Nanobody substitutions against a bacterial thiol-disulfide isomerase/thioredoxin

This site on a bacterial thiol-disulfide isomerase/thioredoxin mixes exposed hydrophobic side chains with charged and polar groups. A binder has to cover the first kind while leaving the second with either water or a suitable partner.

Target sequence: MKIEYFKNDKCNVCKAMLPKIQTIAKNFDIDIEVIDIIENPSYPAQKLVFTVPTVIILDEEFEIKRFARNFSISEVINTIERYLEISKK

Starting nanobody (VHH): QVQLQESGGGLVQAGGSLRLSCAASGYLVRDWYNGWYRQAPGKEREFVAAISEDGTLLYADSVKGRFTISRDNAKNTVYLQMNSLKPEDTAVYYCAALRQIGTILYAYWGQGTQVTVSS

A model of the two together, with the target as the first chain:
């Protein structure tokens, strides 16, 4: 599994949330990539990411779920846990 | 009820210019994110340009300096001015209107307009 975290440099919520998302990635042993939507606009735009913060949870190329702007850390954790539970069998 | 209609495509020689229009209804273009994407035969749809609700302009590296996105809020229309056209710009061009509400992404697409650039 992989987490993609989309931000820009002017987003204070993005700055506050990043360490929490990094801790989730570490605790679940999941790769994380931090992407600036202004510096590298093509990749976010290809995925239709146009607001920040945005979190996308992936399994290889398959998008499990995305969260944009107003979401909680527990929603992200719950999604990861549910997917890991289902994928066991 | 969101509807998008592209126009302005056609055949043009390399080095030429075209202006694409995207007439929108069912929403106000100033309140949404609006973009242009293109798809050439046998290739994936690729990002071209976008204008965010706060007026931030975004361009793919391949079109920077040649293409300009704009909007006319009175006509509820988004434009793509394409200058210095190259054969690799040949594609069907789609306008998009995007809104994110929580976990739900709303994406609306036009029918597309063909741009063909001959050498």
């Amino acid at each position: 599994m992989k987490i993609e975290y989309f931000k820009n440099d002017k987003c204070n919520v993005c700055k506050a949330m990043l360490p929490k998302i990094q801790t989730i990635a570490k605790n679940f042993d999941i790769d994380i990539e931090v992407i600036d939507i202004i510096e590298n606009p093509s990749y976010p735009a290809q995925k239709l990411v146009f607001t920040v913060p945005t979190v996308i949870i992936l399994d290889e190329e398959f998008e499990i779920k995305r969260f944009a702007r107003n979401f909680s850390i527990s929603e992200v954790i719950n999604t990861i846990e549910r997917y890991l539970e289902i994928s066991k069998k | 009820q969101v509807q998008l209609q592209e126009s302005g495509g056609g055949l043009v020689q390399a080095g030429g210019s075209l202006r694409l229009s995207c007439a929108a209804s069912g929403y106000l273009v100033r309140d949404w994110y609006n973009g242009w994407y293109r798809q050439a035969p046998g290739k994936e749809r690729e990002f071209v340009a976008a204008i965010s609700e706060d007026g931030t302009l975004l361009y793919a590296d391949s079109v920077k300096g040649r293409f300009t996105i704009s909007r006319d809020n009175a006509k509820n229309t988004v434009y793509l001015q394409m200058n210095s056209l190259k054969p690799e710009d040949t594609a069907v061009y789609y306008c998009a209107a995007l809104r994110q509400i929580g976990t739900i992404l709303y994406a609306y697409w036009g029918q597309g307009t063909q741009v063909t650039v001959s050498s």

All structures and outcomes here come from computed predictions of the interface, and no affinity has been measured. Residues are numbered sequentially along each chain, not by an antibody scheme.

In the starting model, the binder's Tyr33 in CDR1 and Leu98, Gln100 and Leu105 in CDR3 surround target Phe50, while its Leu98, Leu105 and Trp109 meet target Leu48. Binder Tyr37, Arg45, Phe47 and Leu58 lie along the target helix bearing Pro41, Ser42, Ala45 and Gln46. Each mutant is made from and compared with the reference, the best design so far, which is initially the starting nanobody.

1. Y59F/L98W on the target: probable impairment, and a large one. In the reference, binder Leu98 rests against target Leu48 and Phe50, and Tyr59 in CDR2 only grazes target Pro41. The mutant cannot be placed reliably, so it offers no contacts to compare. Crowding by the large indole is a plausible cause, although the two substitutions are not separated.

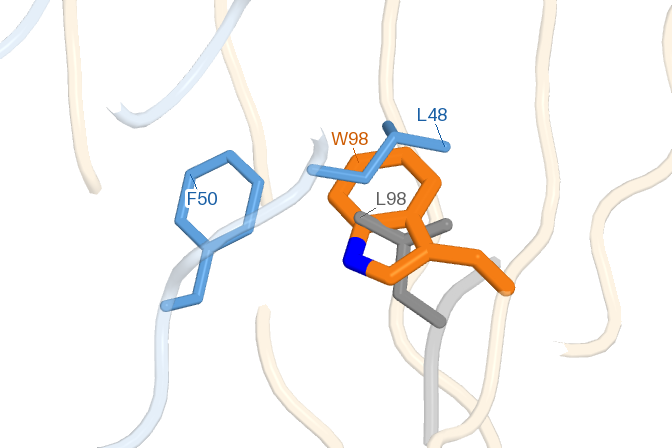
L98W beside target Leu48 and Phe50, with the old side chain gray, the new one orange and target residues blue. Throughout, dashed lines are the polar contacts of just the one model drawn; a bond that most other predictions lack is treated as absent in the text.

2. On the matter of R30S/Y33D, predicted binding is essentially unaffected. In CDR1, neither Arg30 nor Ser30 holds a contact, and Asp33 touches target Phe50 as tyrosine does. Binder Phe47 and Ala50 reach that ring as Leu105 leaves it, and binder Glu53 forms a salt bridge with target Arg69. The gains may simply offset the losses, and the reference stands.

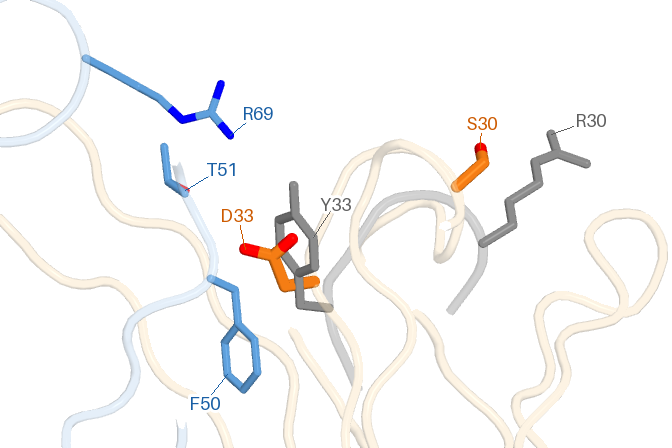
Y33D and R30S with target Phe50, Thr51 and Arg69.

3. G102Y renders the binder neither more nor less potent in predicted binding. Gly102 in CDR3 just brushes target Ala68, whereas tyrosine lies against target Asn70 and Glu75 and hydrogen-bonds to the latter. Binder Glu53 again pairs with target Arg69. These polar contacts may only repay the cost of displacing water.

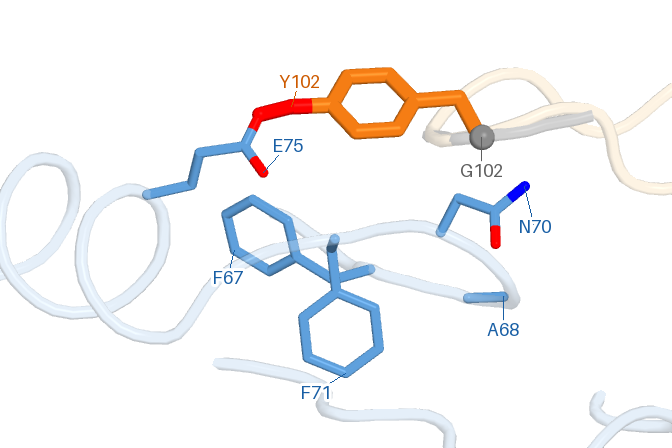
G102Y with target Phe67, Ala68, Asn70, Phe71 and Glu75.

4. In silico, the T56L mutant's affinity is on par with the reference. Leucine at this CDR2 position turns a glancing contact with target Ile38 into proper packing. Two aliphatic side chains are a sensible match, but the added burial is apparently too small to matter.

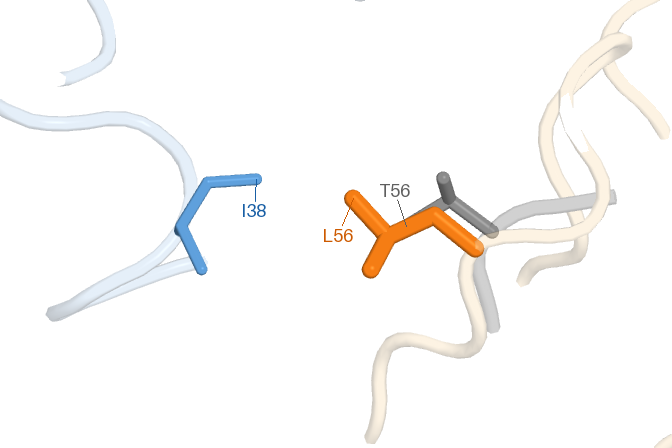
T56L beside target Ile38.

5. S52P on the target: a probable wash. Neither serine nor proline at this CDR2 position keeps a steady contact with the target. Proline restricts the backbone, and the loop seems to accept that restriction without profiting from it.

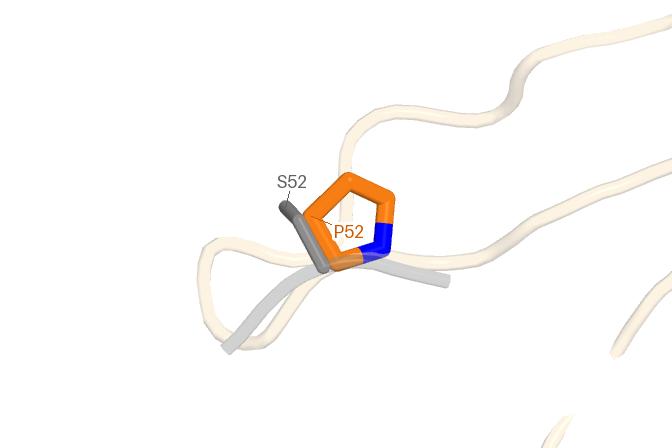
S52P, with no target residue near enough to be drawn.

6. With Y59P/R99T, modelled binding is about the same. Binder position 59 skims target Pro41 before and after, as position 99 in CDR3 does target Phe50, which suggests that neither side chain bears much load. The salt bridge from binder Glu53 to target Arg69 appears once more without a net benefit.

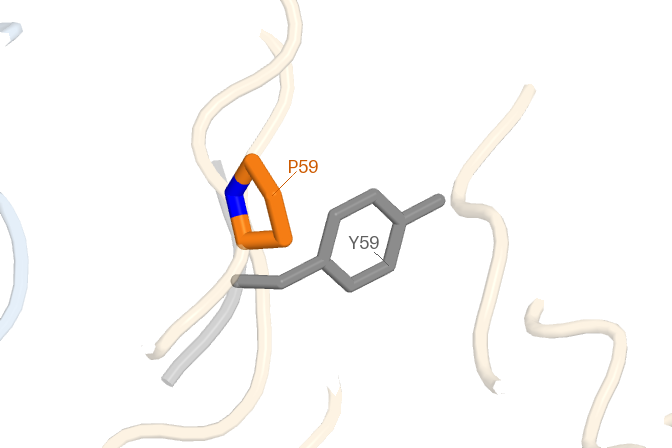
Y59P, with no target residue within drawing range.

7. Y33N is predicted to render the binder more potent at binding the target. Asparagine keeps the contact with target Phe50 and adds a hydrogen bond to target Thr51, which also bonds to binder Glu53. Binder Phe47 and Ala50 close onto the target ring while Leu105 withdraws from it. Similar repacking accompanies Asp33 in mutant 2 without a gain, so the neutral amide and the bonds to Thr51 may make the difference. Y33N is carried forward in the new reference.

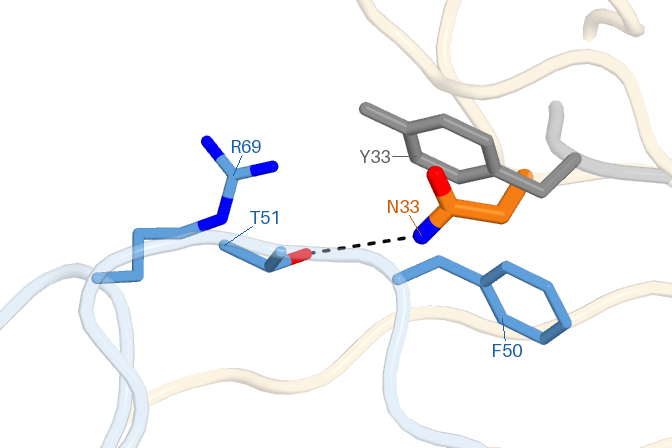
Y33N with target Phe50, Thr51 and Arg69.

8. The computed affinity of the I101L mutant is level with the reference. Ile101 in CDR3 lightly touches target Ala68 and Arg69, and leucine brushes only Arg69. Moving a methyl branch at so loose a contact presumably changes little.

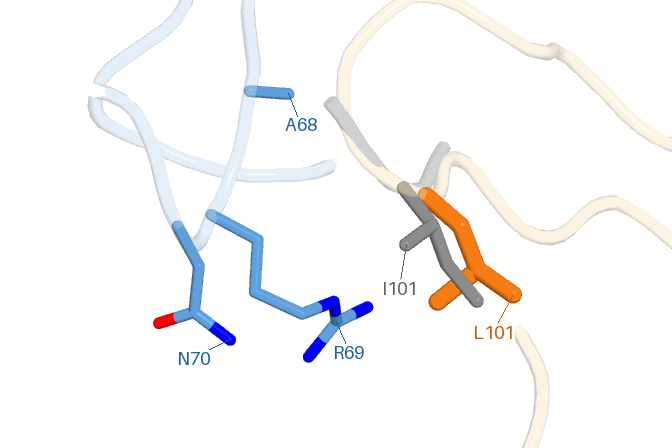
I101L near target Ala68, Arg69 and Asn70.

9. N33I/R99W on the target: probable impairment. Binder Ile33 still meets target Phe50, but its side chain cannot hydrogen-bond to target Thr51. Trp99 removes a positive charge from beside target Arg69 and finds no lasting contact of its own. Losing the polar group at position 33 is the likelier cause, though this pair alone cannot establish that.

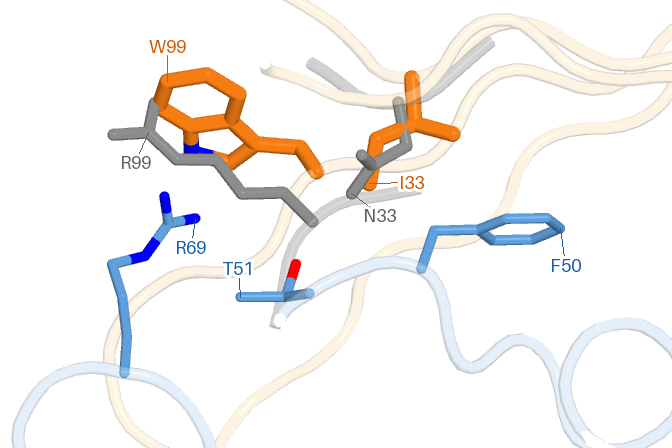
N33I and R99W with target Phe50, Thr51 and Arg69.

10. On the matter of A50V, predicted binding suffers. Ala50 in the binder's CDR2 sits against target Phe50, and valine does too. However, binder Phe47 loses that ring and binder Glu53 loses its hydrogen bond to target Thr51. The branched side chain seems to disturb its neighbors in a space that suits a methyl group.

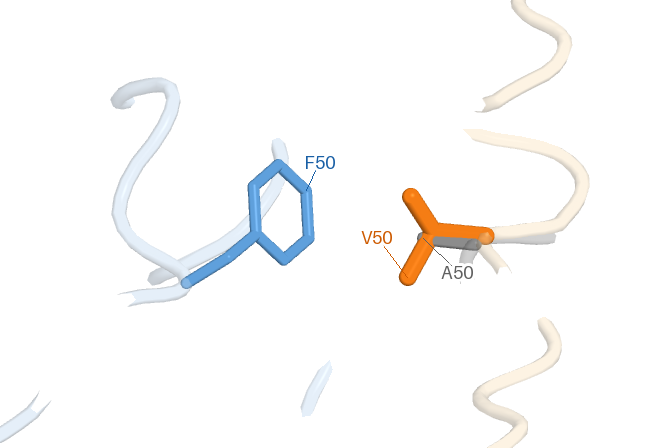
A50V beside target Phe50.

11. L98Y renders the binder far less potent in modelled binding. Tyrosine contacts target Leu48 and Phe50 just as leucine does, and the hydrogen bond from binder Glu53 to target Thr51 disappears. That loss hardly explains so large a drop. Taken with mutant 1, the result suggests that a bulky aromatic fits poorly here, perhaps with an added cost for burying the hydroxyl.

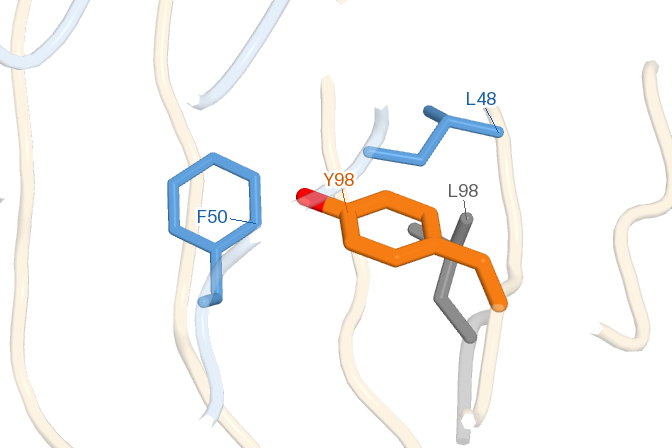
L98Y with target Leu48 and Phe50.

12. In silico, the R99W/L105M mutant's affinity matches the reference. Binder Trp99 now lies against target Arg69, replacing a close approach of like charges, and Met105 keeps target Leu48 while reaching target Arg66. Both changes look helpful, yet the pair brings no gain and is not kept. Tolerance of Trp99 here points further toward Ile33 as the liability in mutant 9.

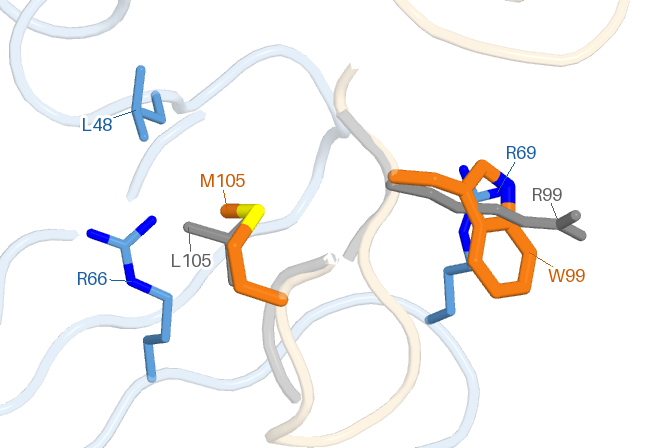
L105M and R99W with target Leu48, Arg66 and Arg69.

13. A50M on the target: probable impairment. Methionine keeps alanine's contact with target Phe50, but binder Phe47 loses both its packing with target Ser42 and its backbone hydrogen bond to target Gln46, and binder Leu58 leaves target Pro41. As with valine, extra volume appears to cost contacts elsewhere, this time along the helix.

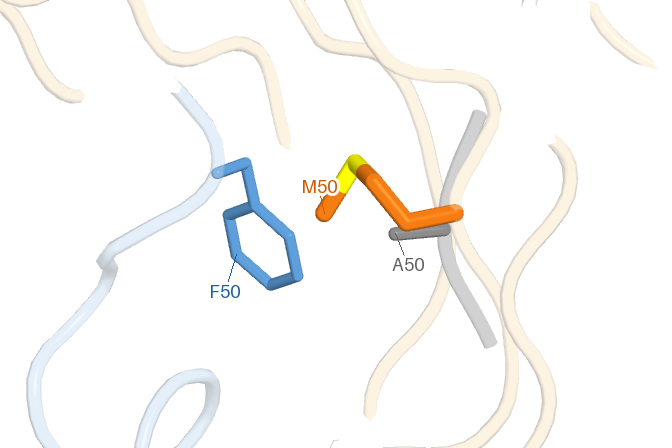
A50M beside target Phe50.

14. As for G102R, computed binding is effectively unchanged. In this reference, binder Gly102 already makes a main-chain hydrogen bond with target Ala68. Arginine retains it, adds bonds to the backbone of target Arg69 and Asn70, rests on Asn70 and forms a salt bridge with target Glu75. Desolvating and ordering a long charged side chain may cancel these gains.

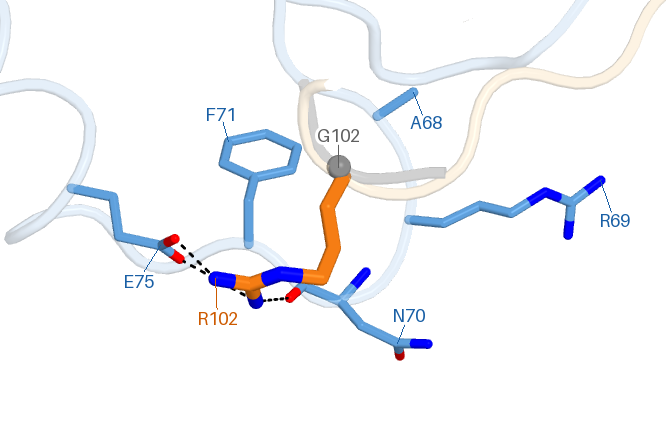
G102R with target Ala68, Arg69, Asn70, Phe71 and Glu75.

15. I101D leaves the binder's expected potency where it is. Like isoleucine, aspartate only skirts target Ala68 and Arg69, and it also grazes target Asn70. No salt bridge forms despite the nearby arginine, so the carboxylate probably stays in water.

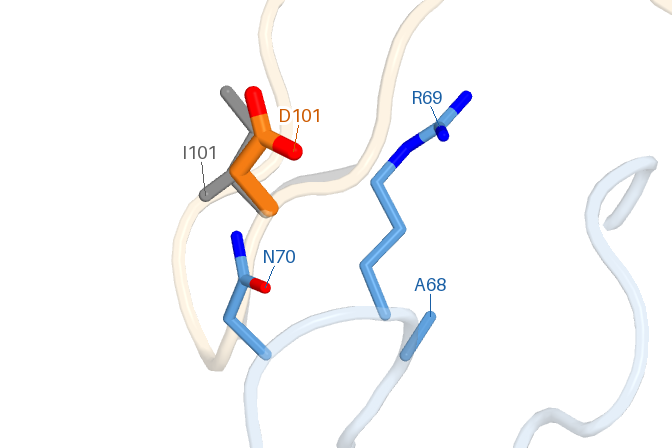
I101D near target Ala68, Arg69 and Asn70.

16. In silico, the L98V mutant's affinity improves over the reference. Valine keeps both target Leu48 and Phe50, while binder Phe47 gives up its contact with the latter. No added contact explains the gain. A compact aliphatic side chain may let the surfaces settle with less strain, which would also fit the results with tyrosine and tryptophan. L98V joins Y33N in the reference.

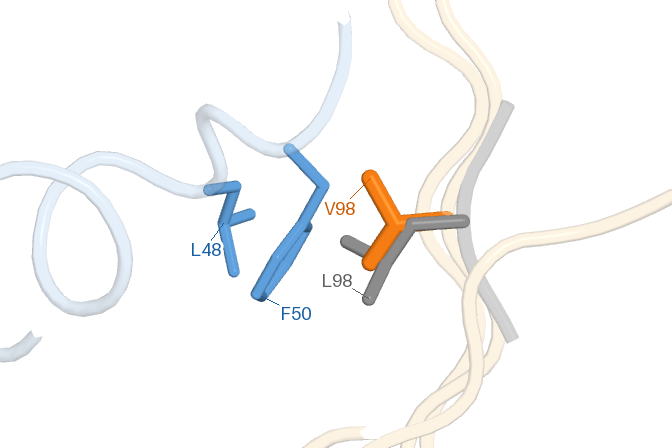
L98V with target Leu48 and Phe50.

17. E53W/A107M on the target: probable impairment. In CDR2, the salt bridge from Glu53 to target Arg69 gives way to a faint touch by tryptophan. In CDR3, Met107 presses against target Leu48, which alanine scarcely reaches. The lost negative charge or the added bulk at either position could be responsible.

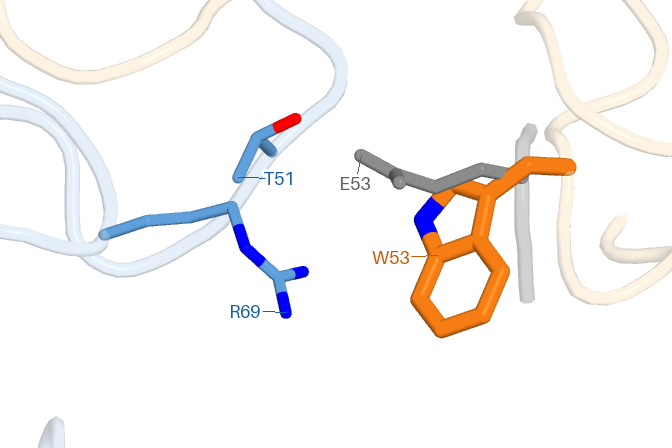
E53W with target Thr51 and Arg69.

18. On the matter of Y106T, predicted binding is unaffected. Neither side chain at this CDR3 position engages the target consistently, even though neighboring Leu105 does. The aromatic ring therefore seems dispensable for the interface.

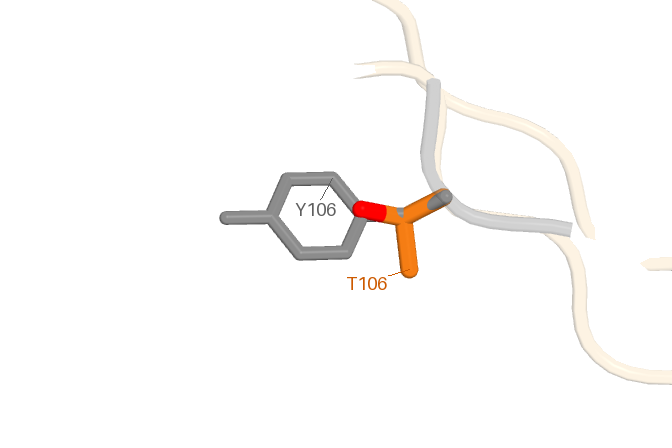
Y106T, with no target residue close enough to be shown.

19. S52L/E53D is predicted to render the binder more potent at binding the target. Binder Leu52 reaches target Phe50, where serine has no stable contact, while the shorter Asp53 gives up the salt bridge and only grazes target Arg69. Added hydrophobic cover on the ring is the plausible source of the gain, but neither substitution is tested alone. Both are carried forward.

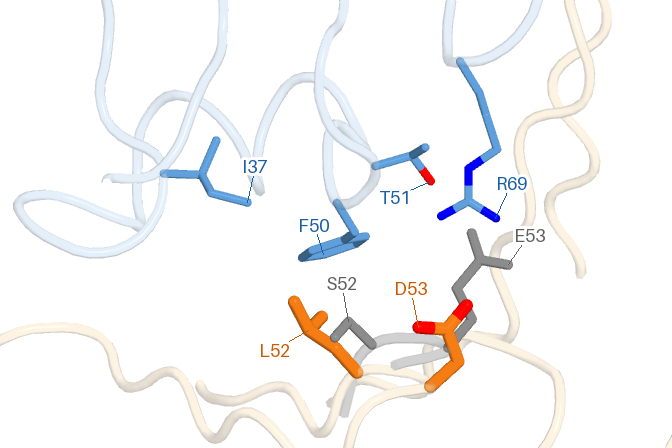
E53D and S52L with target Ile37, Phe50, Thr51 and Arg69.

The best design overall is Y33N/S52L/E53D/L98V, which ranks far above the start in predicted binding and has a confidently modelled interface.

Final sequence: QVQLQESGGGLVQAGGSLRLSCAASGYLVRDWNNGWYRQAPGKEREFVAAILDDGTLLYADSVKGRFTISRDNAKNTVYLQMNSLKPEDTAVYYCAAVRQIGTILYAYWGQGTQVTVSS

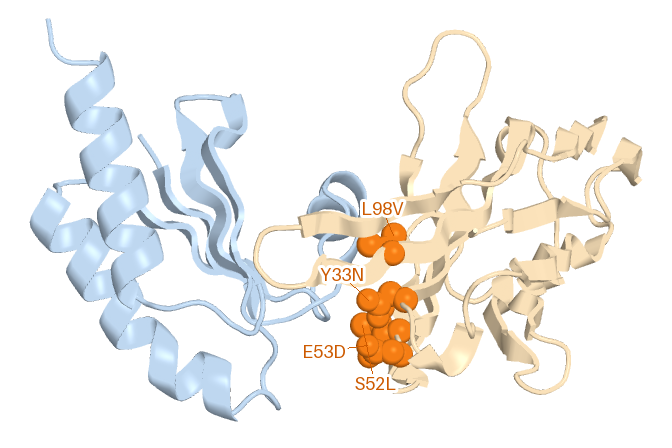
The whole final complex, with the target pale blue, the binder pale orange and the side chains that differ from the start as orange spheres.

The predictions favor close, uncrowded packing around target Leu48 and Phe50. Binder Asn33, Ala50, Leu52, Leu58 and Val98 surround the phenyl ring, and Tyr37, Val98, Leu105 and Trp109 cover the leucine. Among the residues tried, position 98 does best with compact valine, position 50 with alanine, and position 52 with leucine, at least alongside Asp53. Position 33 favors a small neutral amide, although its hydrogen bond to target Thr51 is not evident in the final model.

On the target helix, binder Tyr37 hydrogen-bonds to the backbone of Ala45, and the backbones of binder Arg45 and Phe47 bond to Gln46. These framework residues are never varied, so keeping them is the cautious choice. CDR3 also meets target Lys65 through Ala68, using Gln100, Thr103 and the backbone of Gly102.

The predictions argue against large aromatics at binder position 98, extra bulk at position 50 and, less certainly, isoleucine at position 33 or the combination of Trp53 and Met107. They offer little reward for new contacts from positions 56 and 102, or for salt bridges to target Arg69 and Glu75. What they favor most is side chains sized to fit around target Leu48 and Phe50.